The nanobody covers a patch of strands and loops on a bacterial RNA ligase domain-containing protein. This surface mixes exposed valine and isoleucine side chains with acidic and basic groups, and it offers backbone atoms for hydrogen bonding.

Target sequence: MVFNRKIVEQYLAIVGDENPIHEYIVPGQLIVEKVFSMMDDQWASYKVKYVQTTDINELIDFEVVENERIIVSNKVNGVKLVIIRN

Starting nanobody (VHH) sequence: QVQLVESGGGSVQAGGSLRLSCAASGTILSLNGVGWFRQAPGKEREGVAALLPVADLTYYADSVKGRFTVSLDNAKNTVYLQMNSLKPEDTALYYCAAAKRYNREKLLPENYEYWGQGTQVTVSA

Predicted complex (target, then binder):
């Protein structure tokens, strides 16, 4: 999955986030929401561990492990965030 | 650069236990995989156990599940392999390895960029 500037700008307008870092950096919450939108099973309670930033237009993917962890990563530079089921 | 040094190998009778250590020169929590591999004479190197530190996940080959445990001591920057109920077929040169790139397959040697020199484990009948 890829987040372009247009998608990020639309999201920032909806949530009212004016942080200028998001000119270049994808909001972590947007990534989490997109991951759950691609799943049939949304978790009622979870926490997110942020490991590193994701650039606009960066190719990322996710993997669900034992229905208890979701790992979001880029193959070259590694884990971006981990979603942990409560 | 990540440097890895294994220790704790030796000879033991079947049914015995050994604990291997892998001391790392870099922060293990920043790695996308740390694992134990082994190579017996005349065989290809195979994955034994691995962990993904940031996610607190562990992975085991079917042949060692229930007998081996991989763990991390972050304070000592060291990964352990506890080997219980050892069998003669566990005899091999054991390697510690680390991955900077992320790969879903944790027990494939080709997915690891940094390797230790290995420590010998010999299990006698």
């Amino acid at each position: 999955m890829v987040f372009n500037r247009k998608i990020v700008e639309q999201y920032l307008a909806i949530v009212g986030d004016e942080n200028p870092i998001h000119e270049y950096i994808v909001p972590g919450q947007l990534i989490v929401e997109k991951v759950f939108s691609m799943m049939d099973d949304q978790w009622a309670s979870y926490k997110v561990k942020y490991v590193q930033t994701t650039d606009i237009n960066e190719l990322i993917d996710f993997e669900v492990v034992e229905n208890e962890r979701i790992i979001v990563s880029n193959k070259v530079n590694g884990v971006k965030l981990v979603i942990i089921r409560n | 650069q990540v440097q890895l040094v294994e220790s704790g190998g030796g000879s033991v009778q079947a049914g015995g236990s050994l604990r291997l250590s892998c001391a790392a020169s870099g922060t293990i929590l920043s790695l996308n995989g740390v694992g134990w591999f082994r190579q017996a004479p005349g065989k290809e190197r195979e994955g034994v156990a691995a962990l993904l530190p940031v996610a607190d996940l562990t992975y085991y080959a079917d042949s060692v599940k229930g007998r081996f445990t991989v763990s991390l001591d972050n304070a000592k920057n060291t990964v352990y392999l506890q080997m219980n109920s050892l069998k003669p077929e566990d005899t091999a040169l054991y390697y510690c390895a680390a991955a900077k790139r992320y790969n879903r397959e944790k027990l494939l040697p080709e997915n690891y960029e940094y390797w230790g020199q290995g420590t010998q484990v010999t299990v006698s009948a």

Every structure and outcome here is a computational prediction, and none comes from an experiment. Residues are numbered sequentially along each chain, not by an antibody scheme.

At the start, two of the binder's three complementarity-determining regions (CDRs) form the interface. In CDR2, the backbones of Val54 and Ala55 hydrogen-bond to target Lys49 and Arg69, while Leu57 rests against target Val65, Arg69 and Ile71. In CDR3, Tyr102 lies across target Ile71, Ser73 and Val79, and Arg104 forms a salt bridge with target Asp61. Each variant is made from, and compared with, the best design so far, called the incumbent.

## Variant 1: positions 30, 54 and 101

With Ser30→Tyr, Val54→Ala and Arg101→Tyr, one in each CDR, predicted affinity is much higher. Tyr101 settles against target Lys75 and Val76, which the arginine only grazed. Ala54 keeps the valine's contacts and adds target Val51, while position 30 still has no stable partner. Binder Leu31 and Asn32 gain hydrogen bonds to the target backbone, although Ala55 leaves target Val82. No substitution can be credited alone, and all three are carried forward.

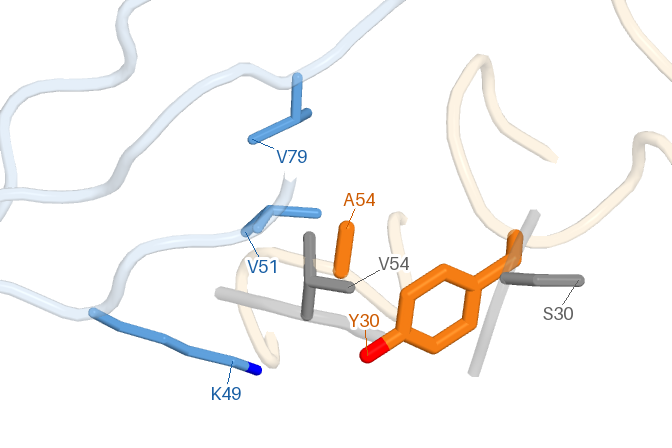
Val54→Ala and Ser30→Tyr, with old side chains in gray, new ones in orange, and target Lys49, Val51 and Val79 in blue. Here and below, any dashes link polar atoms that lie close in one sampled model; some don't hold up in repeat predictions, and the text doesn't count them.

## Variant 2: position 103

Asn103→Leu in CDR3 comes out behind in the prediction. The asparagine hydrogen-bonds to target Lys75, which a leucine side chain cannot do. Neighbouring Tyr102 also loses a hydrogen bond to that lysine and its contact with target Gly78. In this pose the asparagine probably steadies the loop, and the incumbent keeps it.

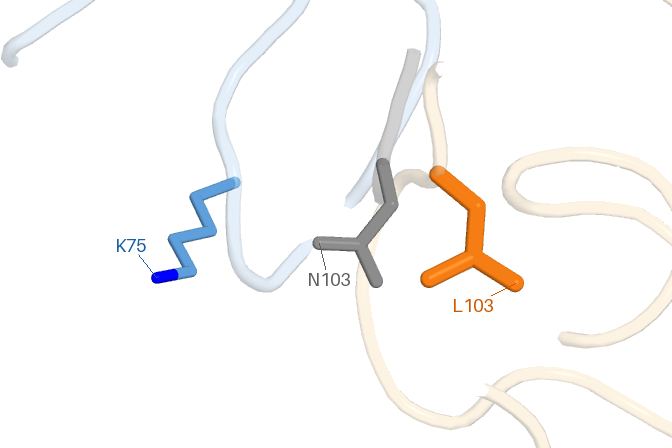
Asn103→Leu beside target Lys75.

## Variant 3: positions 30, 57 and 104

Combining Tyr30→Phe, Leu57→Phe and Arg104→Glu sends computed binding sharply down. Glu104 gives up the salt bridge to target Asp61 and puts a negative charge beside target Glu63. Phe57 trades target Ile71 for Glu66, position 30 remains unengaged, and binder Leu31, Asn32 and Tyr101 lose contacts. Charge repulsion is a plausible cause, though it is not tested separately. None of the three is kept.

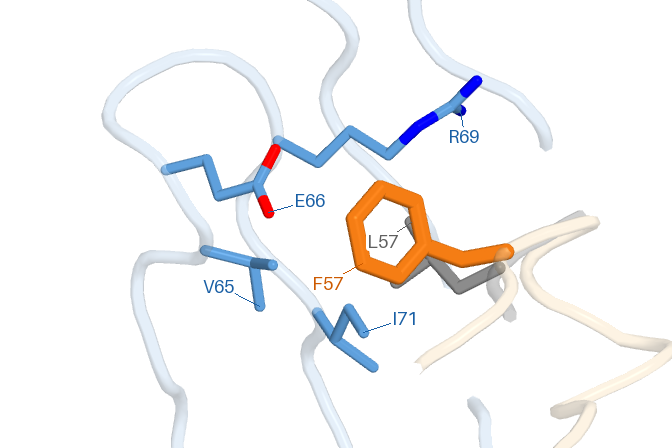
Leu57→Phe among target Val65, Glu66, Arg69 and Ile71.

## Variant 4: position 102

The Tyr102→Thr variant is predicted to bind more tightly and becomes the incumbent. The tyrosine's broad packing and hydrogen bonds disappear, leaving a threonine that only brushes target Glu63, and the binder shifts its pose. Tyr30 now lies against target Val51 and Gln52 and takes over from Leu31 in pairing with the backbone of target Val79. Binder Asn32 loses its hydrogen bonds to the target backbone. The gain may come from the new seating as a whole: a residue with many contacts can still hold a binder in a less favorable position.

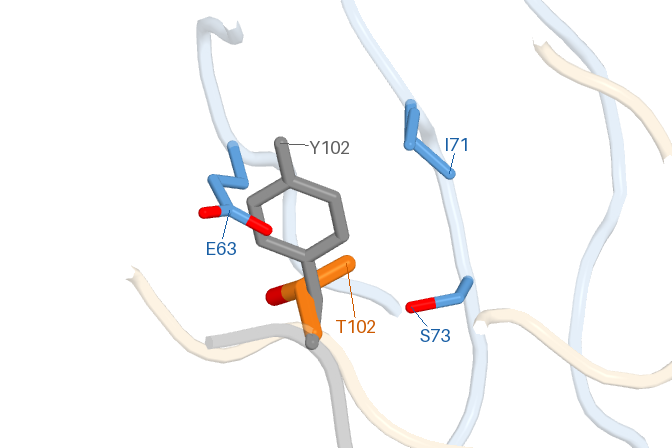
Tyr102→Thr, with the old binder laid onto the new pose, near target Glu63, Ile71 and Ser73.

## Variant 5: position 31

Leu31→Ile in CDR1 makes predicted affinity much lower, so leucine stays. Either side chain makes only glancing contact with target Val79, and the contacts do not explain the loss.

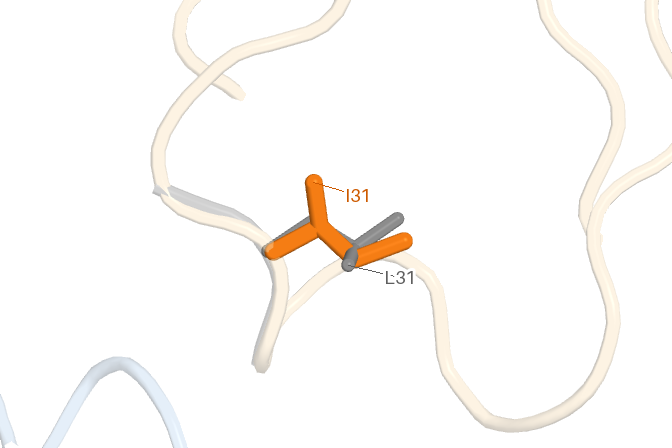
Leu31→Ile, with no target residue close enough to be drawn.

## Variant 6: position 30

Tyr30→Leu falls far behind the incumbent in the prediction and is dropped. Leucine preserves the backbone pairing with target Val79 and the contact with Gln52, but no longer packs against Val51. The longer aromatic side chain seems better able to cover both target residues.

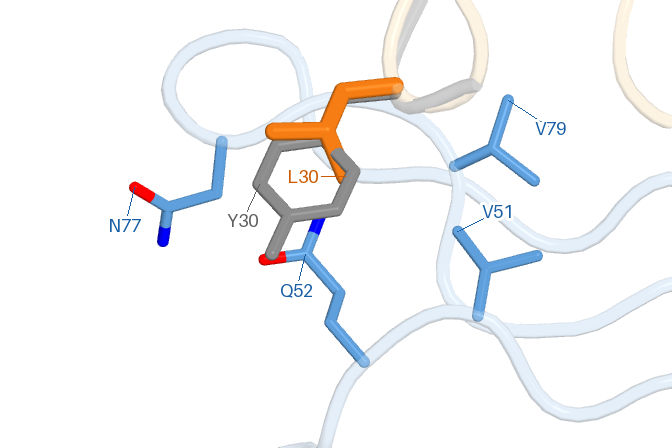
Tyr30→Leu with target Val51, Gln52, Asn77 and Val79.

## Variant 7: position 57

After Leu57→Glu in CDR2, computed binding goes down steeply. Leucine sits against target Val65 and Arg69, whereas the glutamate variant cannot be placed reliably on the target. Despite the nearby arginine, this site appears to favor nonpolar packing over a negative charge. Leucine is retained.

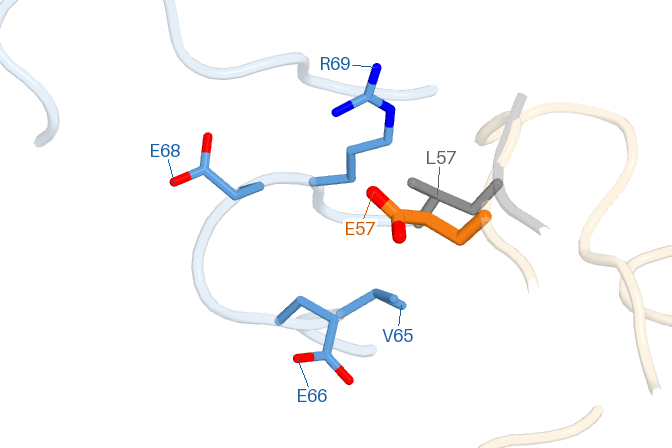
Leu57→Glu with target Val65, Glu66, Glu68 and Arg69.

## Variant 8: positions 100, 103 and 106

A variant carrying Lys100→Gly, Asn103→Gly and Lys106→Pro is predicted to bind far more weakly. In the incumbent, Lys100 hydrogen-bonds to the backbone of target Val76, and Lys106 forms a salt bridge with target Glu63, which Asn103 scarcely reaches. The variant has no trustworthy pose to inspect. Losing the lysines could be responsible, as could the effect of flexible glycines and a rigid proline on the shape of CDR3. The incumbent stands.

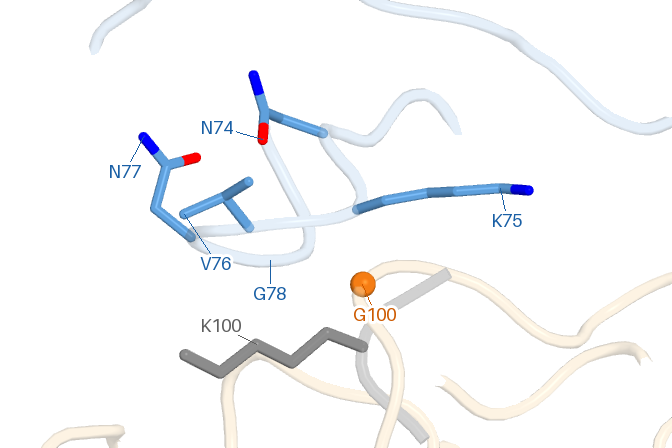
Lys100→Gly beside target Asn74, Lys75, Val76, Asn77 and Gly78.

## Variant 9: position 103

Asn103→Leu, made on the current incumbent, comes out ahead in the prediction and is adopted. Both side chains merely skim target Glu63, but binder Tyr101 gains packing against target Ser73 and Asn74. In variant 2 this substitution cost a hydrogen bond to target Lys75. That bond is already absent in the shifted pose, which probably explains the reversal.

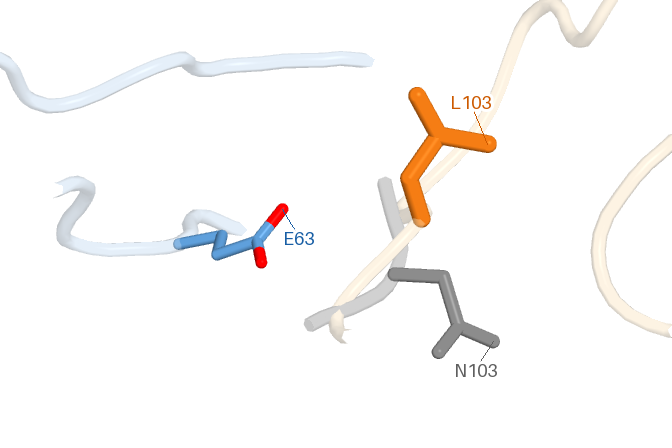
Asn103→Leu near target Glu63.

## Variant 10: positions 30, 57 and 101

Predicted affinity is lower with Tyr30→Lys, Leu57→Phe and Tyr101→Arg. Lys30 loses target Val51. Tyr101 spans target Asp61, Ser73, Asn74 and Lys75, of which arginine keeps only the last. Phe57 adds target Glu66 and Glu68, and binder Asn32 swaps packing on target Ile71 for a hydrogen bond to Ser73. These and other new contacts apparently fail to compensate for the two tyrosines, though the effects cannot be separated. The set is discarded.

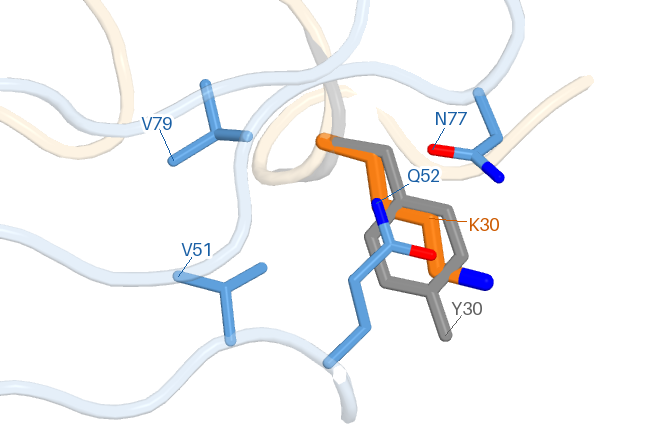
Tyr30→Lys with target Val51, Gln52, Asn77 and Val79.

## Variant 11: positions 55, 101 and 106

Together, Ala55→Val, Tyr101→Val and Lys106→Arg bring computed binding far down, leaving the incumbent in place. No dependable pose emerges, so only the old contacts offer clues. Ala55 fits against target Arg69 and Ile71, where valine might be crowded. Val101 is probably too short to replace the ring, and Arg106 could alter the salt bridge to target Glu63.

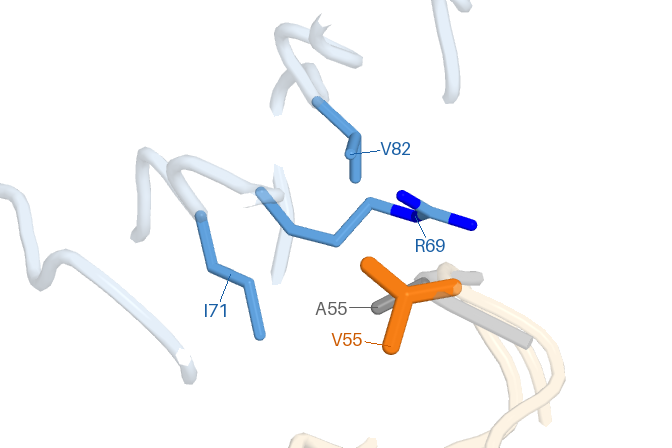
Ala55→Val with target Arg69, Ile71 and Val82.

## Variant 12: position 29

Leu29→Met in CDR1 leaves predicted affinity about the same and is not adopted. Both hydrophobic side chains sit at the fringe of the interface, just grazing target Lys49, Val51 and Val79.

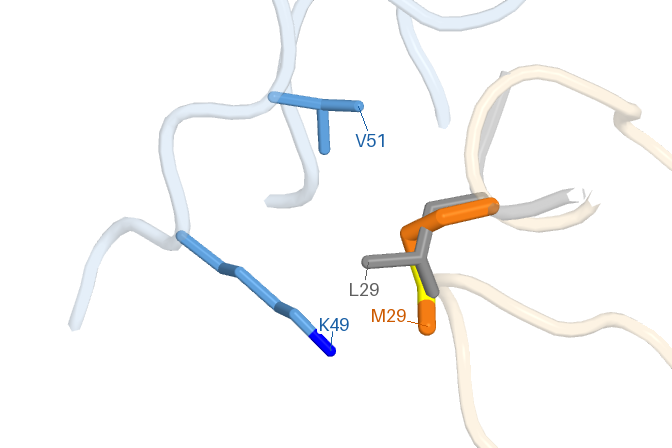
Leu29→Met near target Lys49 and Val51.

## Variant 13: position 101

With Tyr101→Leu alone, the nanobody is predicted to bind much more weakly. Leucine holds on to target Lys75 but loses Asp61, Ser73 and Asn74, and binder Asn32 comes away from target Ile71. This largely polar patch seems to suit a broad ring with a polar tip, a reading that also fits the arginine and valine variants. Tyrosine stays.

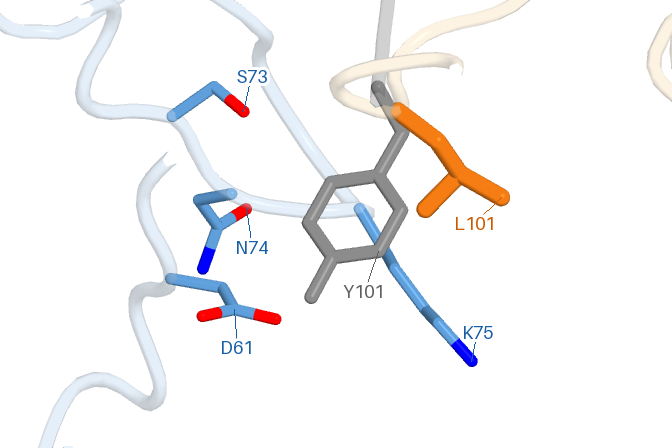
Tyr101→Leu with target Asp61, Ser73, Asn74 and Lys75.

## Variant 14: position 102

Thr102→Lys makes computed binding go up. Threonine by now rests against target Glu63; lysine keeps that contact and extends to target Asp61, forming a salt bridge. A long, positively charged side chain complements this acidic pair, which is the likely source of the gain. Lys102 joins the incumbent.

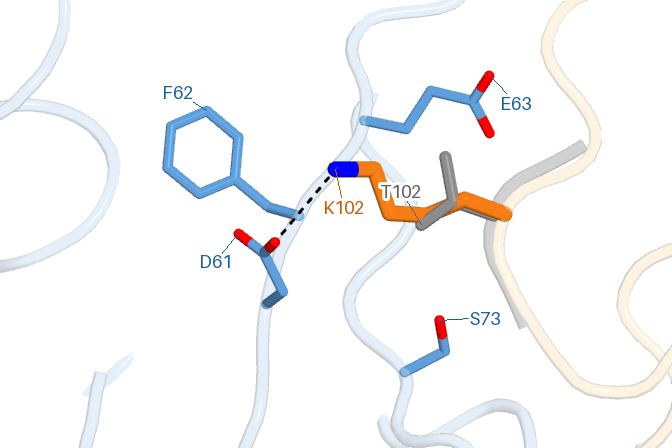
Thr102→Lys with target Asp61, Phe62, Glu63 and Ser73.

## Variant 15: position 104

Arg104→Ser comes out roughly level in the prediction, and the incumbent keeps arginine. The starting salt bridge is already gone, and this position now hydrogen-bonds to target Glu63 through its backbone, as serine also does. Binder Tyr101 loses a hydrogen bond to target Asp61 at no evident cost.

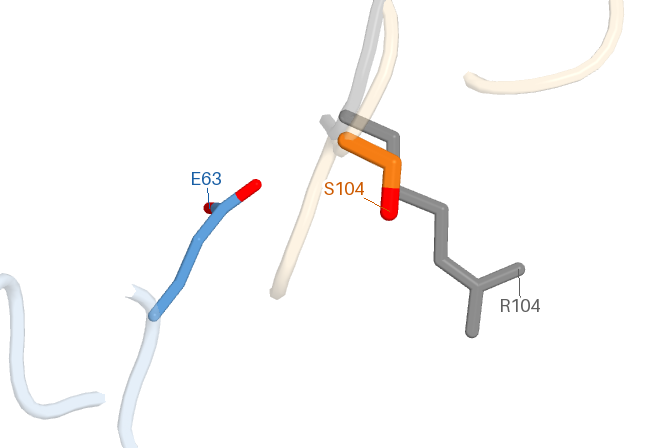
Arg104→Ser beside target Glu63.

## Variant 16: position 29

Leu29→Met, now alongside Lys102, leaves computed binding essentially unchanged. Methionine makes the same marginal contacts as leucine with target Lys49, Val51 and Val79, and it is not carried forward.

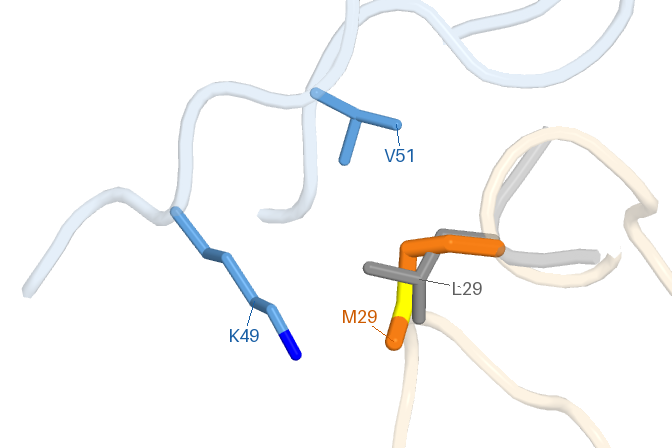
Leu29→Met with target Lys49 and Val51.

## What the target favors

The best design overall is variant 14, with far higher predicted affinity than the start and a confidently modelled interface. It carries Ser30→Tyr, Val54→Ala, Arg101→Tyr, Tyr102→Lys and Asn103→Leu.

Final sequence: QVQLVESGGGSVQAGGSLRLSCAASGTILYLNGVGWFRQAPGKEREGVAALLPAADLTYYADSVKGRFTVSLDNAKNTVYLQMNSLKPEDTALYYCAAAKYKLREKLLPENYEYWGQGTQVTVSA

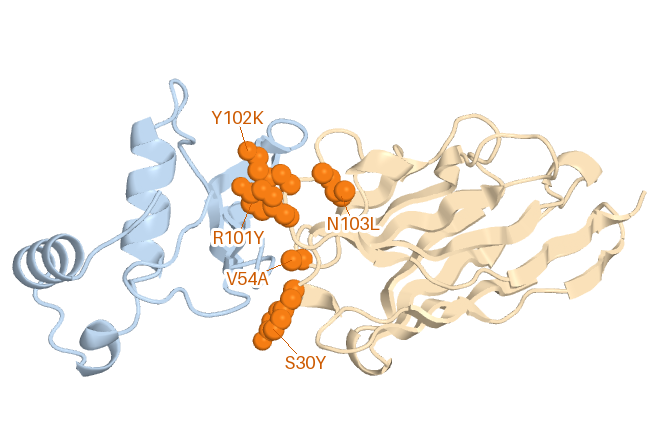
The whole final complex, with the target in pale blue, the binder in pale orange, and side chains that differ from the start as orange spheres.

The predictions favor tyrosines at two binder positions: 30, over target Val51 and Gln52, and 101, across target Asp61 and Ser73 to Lys75. They also favor positive charge in CDR3, where Lys102 and Lys106 pair with target Asp61 and Glu63, and Lys100 bonds to the backbone of target Val76. In CDR2, the preferred design has small residues at 54 and 55, whose backbones meet target Lys49 and Arg69, a nonpolar Leu57 against target Val65 and Arg69, and Tyr59 bonded to target Glu66.

The changes to avoid, by these predictions, are leucine in place of either key tyrosine, glutamate at 57 and isoleucine at 31. Negative charge facing the target's acidic pair, and glycine or proline in place of the CDR3 lysines, are also suspect, though tested only in combination. Position 29 tolerates methionine, and 104 tolerates serine in the final pose. Leucine at 103 is favored only after the binder shifts, so each preference should be read together with the pose in which it appears.